# Tuning a minibinder against a SPO11 homolog

The target is the Topo IIA-type catalytic domain of the probable meiosis-specific protein SPO11 homolog from Encephalitozoon cuniculi.

Target sequence: MALAPTSSAISGSLRSSMLKLLMRLKSRTLATRLRLYEIIIEMQELGITRNEREIFYMDVNVFRTQSVVRRLVSSIASELQISKHDLGVRNTLKGI

Starting binder sequence: NRLREFYRVNREFREILVKIEDKLLASSSPETNRRLLELLERLMEFMEEEERRAGGEPSLLEIFLSAEDPNNYEDLRNAIRDLIEALRAQ

Backbone model:
């Protein structure tokens, strides 16, 4: 009966904090970003381009809105320090 | 190519995190704590190896995690370190 309550309480608090952090990381980014990486890699392997709307409709349940795709494409382009066009992602433009 | 490297690093990171999450959700026991410690040490080693590969520049993992929130990487490193220390003290 000599267990130290503060050591157990500290570990419990740290476990809870880690779990909250992991849930934040998972809920924000990972599955959706992984799917987008897969799509863009496939595009580069096949030598094709797609606009953001086409990408969105490839997995509506993962992306949920077209603005999510737009934000993530911009984020990935920034991470790689290249343009969206260099990723093979075309803007959806209505003529000139 | 750099895009494929980001994909692989992100996938490996997620695989380790899922295992850690499973142990965090399990009941605390000597066996789960030993496994959790092993997984946390593995994650720290993965982060350090990617940092070494980057040669003083931010690692691909740091770039990925910081894109959404600049504090994500440091928060994760601190949380891992603190929990490892607490588990080793048991």

All structures and binding changes here come from computational prediction, not from laboratory measurement.

## 1. N1Q, R4H and L17Q

Do the binder edits N1Q, R4H and L17Q reduce affinity for the target? Yes, they are predicted to, so the starting design remains the baseline, the best design so far.

On the binder's first helix, H4 loses the salt bridge R4 makes with target E45. Q17 gives up a hydrophobic contact with target L22 and hydrogen-bonds to the target's L25 backbone, while position 1 stays peripheral. Either loss could matter, but the whole binder also shifts, making blame hard to assign.

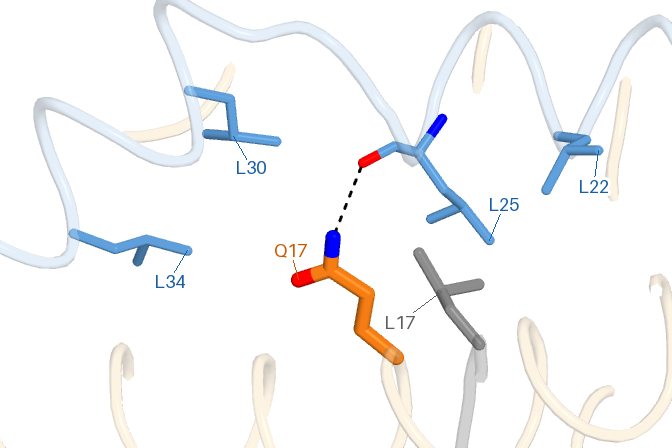
L17Q, with the old side chain gray, the new one orange, and target L22, L25, L30 and L34 blue. Here and below, any dashes link polar atoms that lie close in one sampled model; the text follows the consensus of the predictions, so the two can differ.

## 2. L17I

Could you say whether L17I is a favourable edit? It is predicted to be neutral, and the baseline stands.

Isoleucine rests against target L22 just as leucine does, suggesting that this spot accepts either hydrophobic shape.

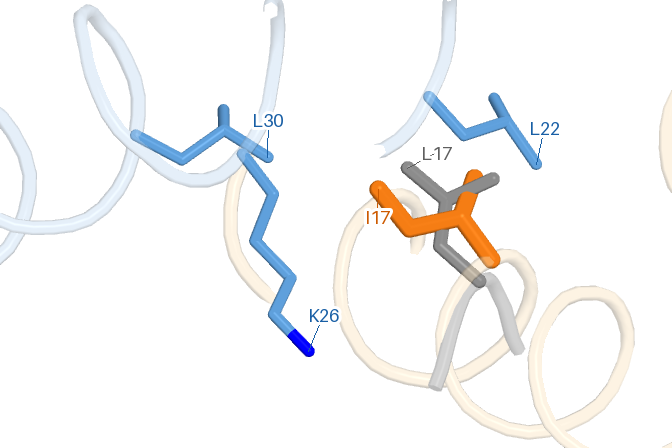
L17I beside target L22, K26 and L30.

## 3. E21L

Is E21L bad news for binding? No, the prediction is neutral news, and the edit is not carried forward.

Binder E21, on helix 1, forms a salt bridge with target K26. Leucine instead lies against target L22, M23 and K26, so the added nonpolar contact may roughly repay the lost charge pairing.

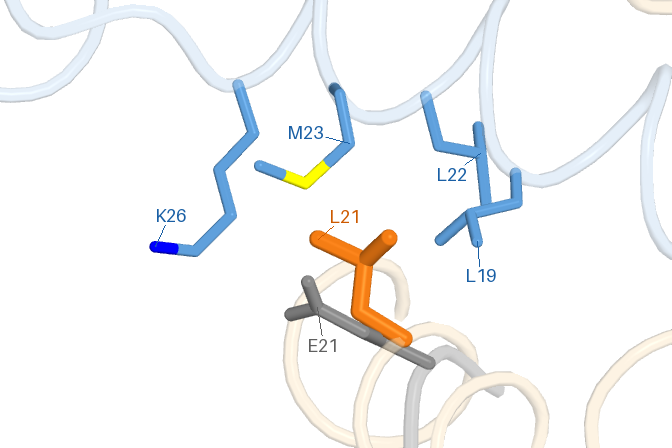
E21L among target L19, L22, M23 and K26.

## 4. F64L

What is your call on F64L: keep, cut or indifferent? Keep; predicted binding improves, and this candidate becomes the baseline.

On binder helix 3, both side chains touch target L30 and R33. Elsewhere, binder N10 gains a hydrogen bond to the target's L30 backbone, and binder R14 reaches target A31. The smaller leucine may let helix 1 settle closer.

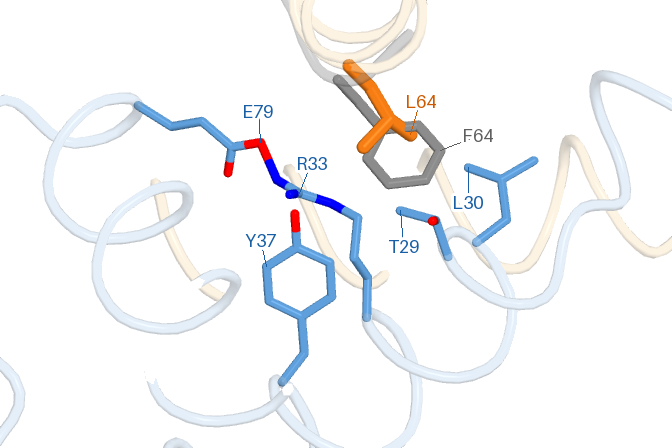
F64L facing target T29, L30, R33, Y37 and E79.

## 5. R11T, F13I and L24W

Does binding get worse or better with R11T, F13I and L24W? Worse, according to the prediction, so all three are dropped.

These edits lie along binder helix 1. I13 only grazes target L30, where phenylalanine sits firmly, and position 11 stays marginal. W24 keeps leucine's neighbours, target R15, M18 and L19, but loses a backbone hydrogen bond to R15. Binder L17 and I20 also leave target L22. The bulky tryptophan may wedge the helices apart, though its effect is not isolated.

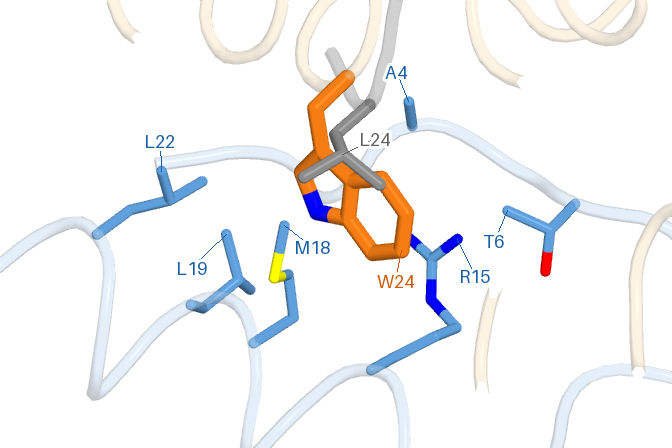
L24W near target R15, M18, L19 and L22.

## 6. E21I, S27G and D75E

Do E21I, S27G and D75E reduce the binder's affinity? No, they raise predicted affinity, and all three join F64L in the baseline.

I21 trades the salt bridge to target K26 for contact with target L19, L22, M23 and K26. In the loop after helix 1, G27 adds a backbone hydrogen bond to target R15, perhaps helped by glycine's flexibility. On helix 4, E75 preserves aspartate's contact with target L21 and salt bridge to target R24. Since E21L alone is neutral, hydrophobicity at position 21 is probably not the whole explanation.

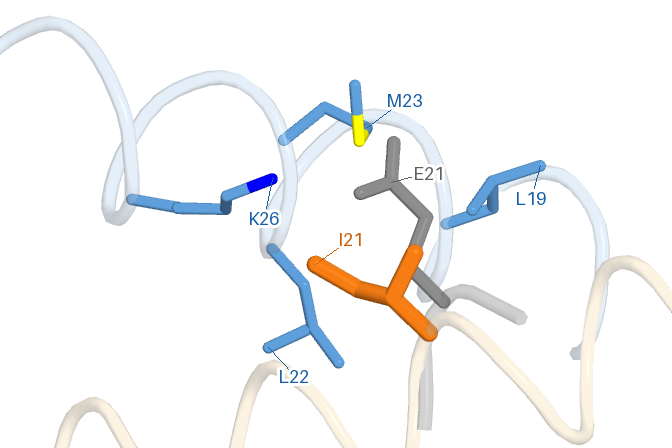
E21I among target L19, L22, M23 and K26.

## 7. L3F, L17I and L83Y

Would you call L3F, L17I and L83Y favourable for binding? No, the set is modelled as unfavourable, and the baseline holds.

Both aromatic rings keep leucine's partners and reach further: F3 to target I76 and L87, and Y83, on helix 4, to target I10. However, the salt bridge from binder R4 to target E45 breaks, and binder F6 leaves target Y37. I17 still meets target L22 and is neutral alone on an earlier baseline, so suspicion falls on the added bulk.

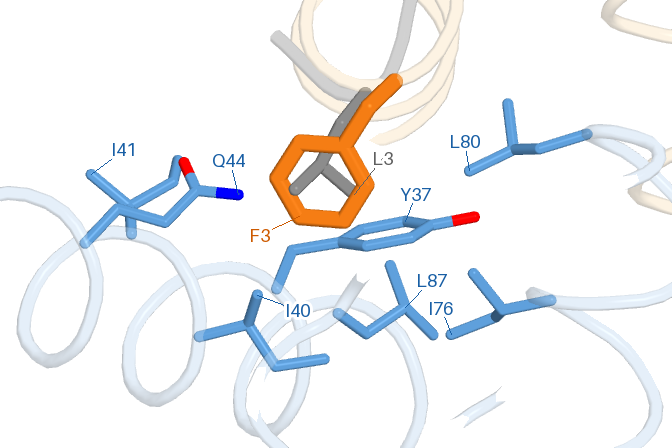
L3F beside target Y37, I40, I41, I76, L80 and L87.

## 8. F6M

Does F6M spell trouble for binding? No, predicted binding is about the same, so the baseline keeps F6.

On helix 1, the phenylalanine spans target Y37 and L80, whereas methionine holds only Y37. New contacts nearby, including binder L3 with target L87, may compensate.

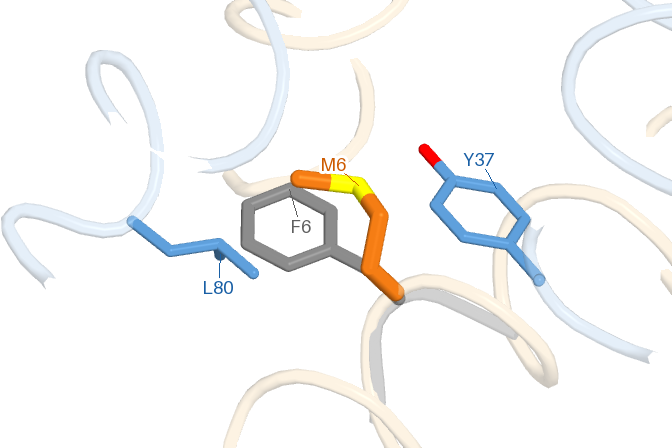
F6M next to target Y37 and L80.

## 9. S28P

Keep, cut or indifferent: where does S28P fall? Indifferent; computed binding is flat, and the baseline is unchanged.

In the binder loop after helix 1, proline presses against target R15, which serine only brushes. The backbones of binder L24 and G27 lose their hydrogen bonds to that arginine, so the gain and losses plausibly cancel.

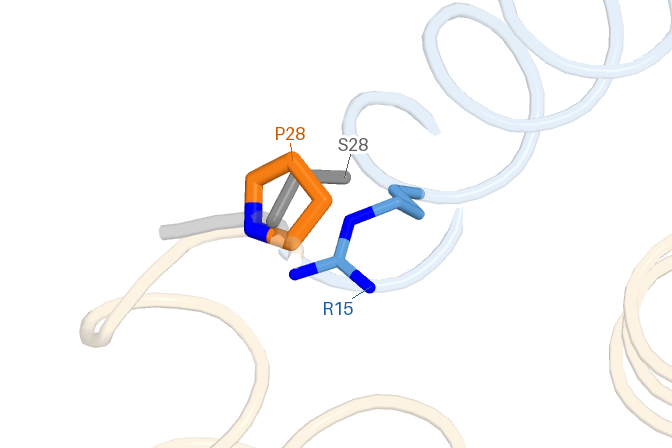
S28P beside target R15.

## 10. K23T, L25K and I80T

Is binding worse or better with K23T, L25K and I80T? Most likely neither, the prediction says, and none is adopted.

Position 23 stays at the fringe of target R15. K25 on helix 1 loosens leucine's contact with target L19, and T80 on helix 4 loosens isoleucine's with target M18. These hydrophobic contacts may be dispensable, or offset by gains such as binder F6 meeting target E79.

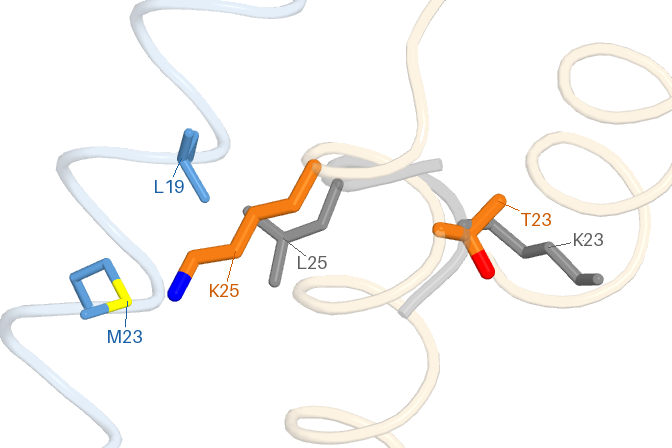
L25K and K23T with target L19 and M23.

## 11. N10A, R14Y and N71S

Do N10A, R14Y and N71S lower affinity for the target? No, they are predicted to raise it, and this candidate becomes the baseline.

On helix 1, A10 gives up asparagine's hydrogen bond to the target's L30 backbone and nestles against target L34 and Y37. Y14 removes a positive charge near target K26 and lies across target K26, L30 and L34. Less repulsion and a better hydrophobic fit are plausible causes, though no edit is tested alone. Position 71 has no lasting target contact before or after.

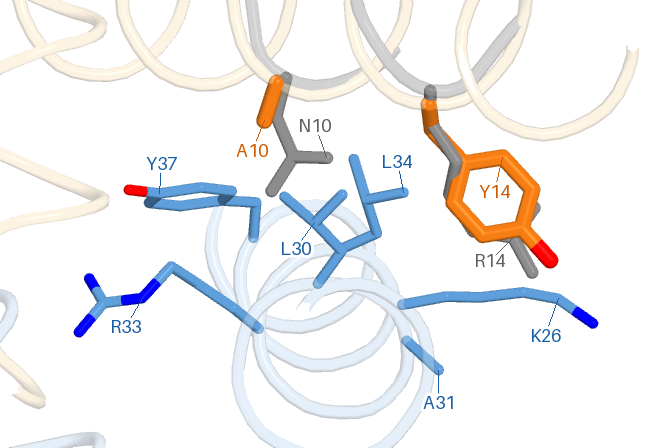
R14Y and N10A with target K26, L30, L34 and Y37.

## 12. L64R

Could L64R be a favourable edit? No, it is predicted to be strongly unfavourable, and L64 stays.

In this baseline, binder L64 only lightly touches target T29, L30, R33, Y37 and E79. Arginine forms a salt bridge with E79 but brings its positive charge close to R33. Repulsion and crowding probably outweigh the new pairing, so even a lightly contacting position can be sensitive.

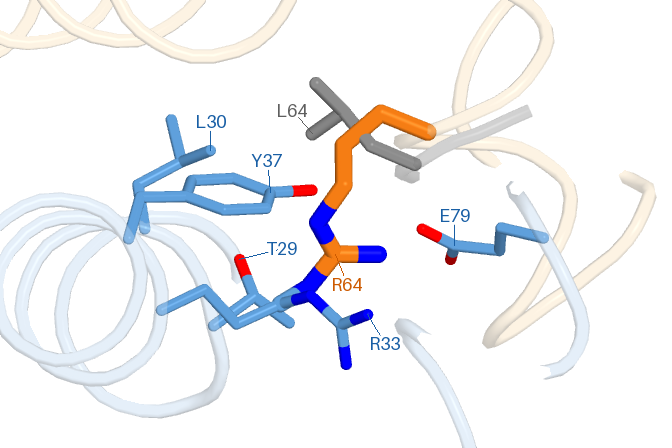
L64R facing target T29, L30, R33, Y37 and E79.

## 13. L83M

Plainly put, is L83M bad news? No, it is neutral for modelled binding, and the baseline stands.

On helix 4, methionine meets the same target residues as leucine: L14, R15 and M18. A flexible hydrophobic side chain of similar size seems to serve equally well.

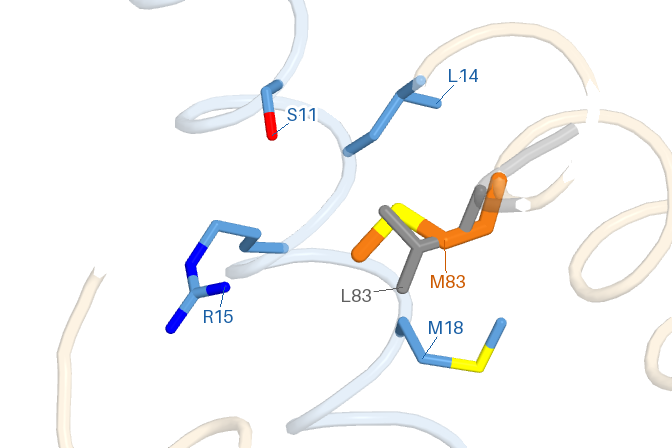
L83M near target S11, L14, R15 and M18.

## 14. F6M, K23V and E68G

What is your call on F6M, K23V and E68G: keep, cut or indifferent? Cut; predicted binding probably worsens, so the baseline holds.

M6 retains target Y37 but loses target E79 and L80. G68, on helix 3, gives up glutamate's contact with target R28 and hydrogen bond to target T29. Position 23 remains marginal. F6M alone is neutral on an earlier baseline, so any cost may come from the combination.

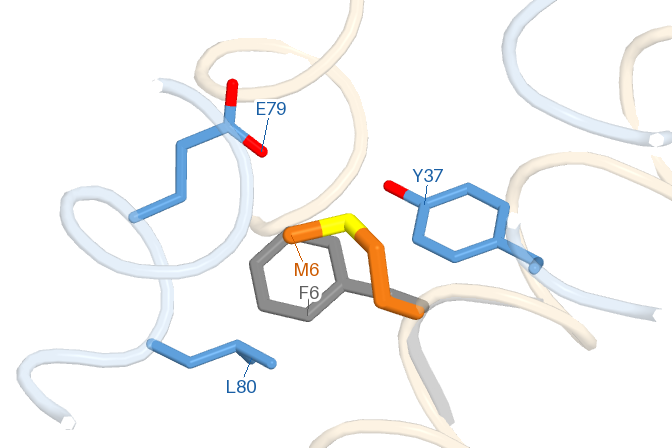
F6M next to target Y37, E79 and L80.

## 15. R35E, E68G and I80T

Can you tell whether binding gets worse or better with R35E, E68G and I80T? Most likely neither, by the prediction, so the baseline is retained.

Position 35, on helix 2, makes no stable target contact either way. G68 again loses target R28 and T29, and T80 only skims target M18. New hydrogen bonds from binder S28 and N33 to target S7 may compensate. E68G is tolerated here, which argues against blaming it alone for the previous result.

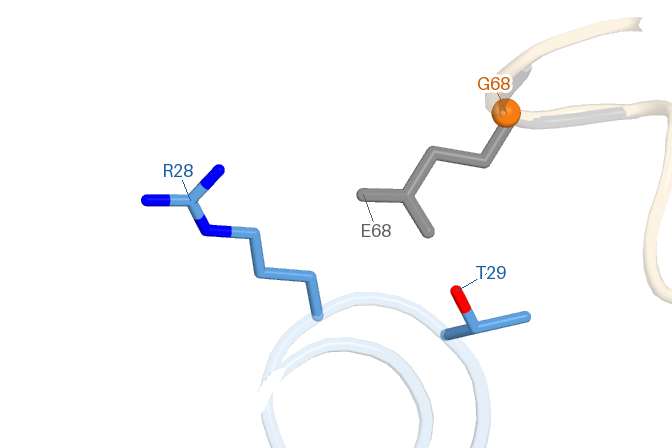
E68G beside target R28 and T29.

## What this target wants from a binder

The best design is candidate 11, carrying N10A, R14Y, E21I, S27G, F64L, N71S and D75E. It is predicted to bind far better than the start, with a confidently modelled interface.

Final binder sequence: NRLREFYRVAREFYEILVKIIDKLLAGSSPETNRRLLELLERLMEFMEEEERRAGGEPSLLEILLSAEDPSNYEELRNAIRDLIEALRAQ

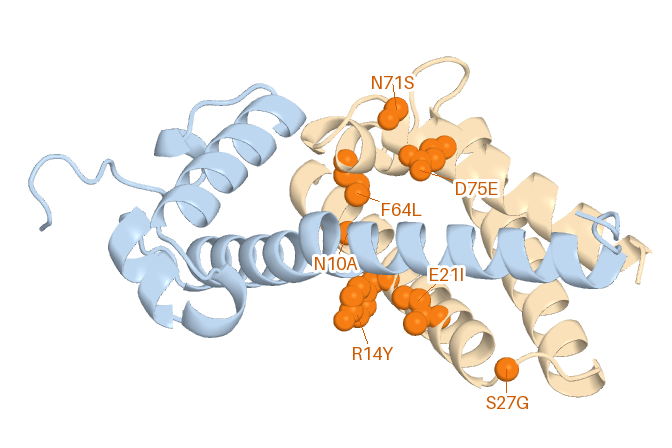
The final complex, with the target pale blue, the binder pale orange and side chains that differ from the start as orange spheres.

The predictions favor a long hydrophobic face on binder helix 1. Its L3, F6 and Y7 cover the target patch around Y37, I41 and L80. Small A10 and aromatic F13 and Y14 fit around target L30 and L34, while aliphatic L17, I20, I21 and L24 follow the target surface from M18 to K26. On helix 3, position 64 does best with leucine among the residues tried. On helix 4, L76 meets target L21, and position 83 takes leucine or methionine against target L14 and M18.

Polar contacts border this face. Binder R4, R11 and E75 pair with target E45, E38 and R24 respectively, and the binder backbone at L24 and G27 hydrogen-bonds to target R15.

Above all, the predictions disfavor arginine at binder position 64, beside target R33. More tentatively, because these edits come in groups, they disfavor bulky aromatics at binder positions 3, 24 and 83, shrinking F13, replacing R4 and making position 17 polar. Added contacts seem to help little when they displace ones already in place.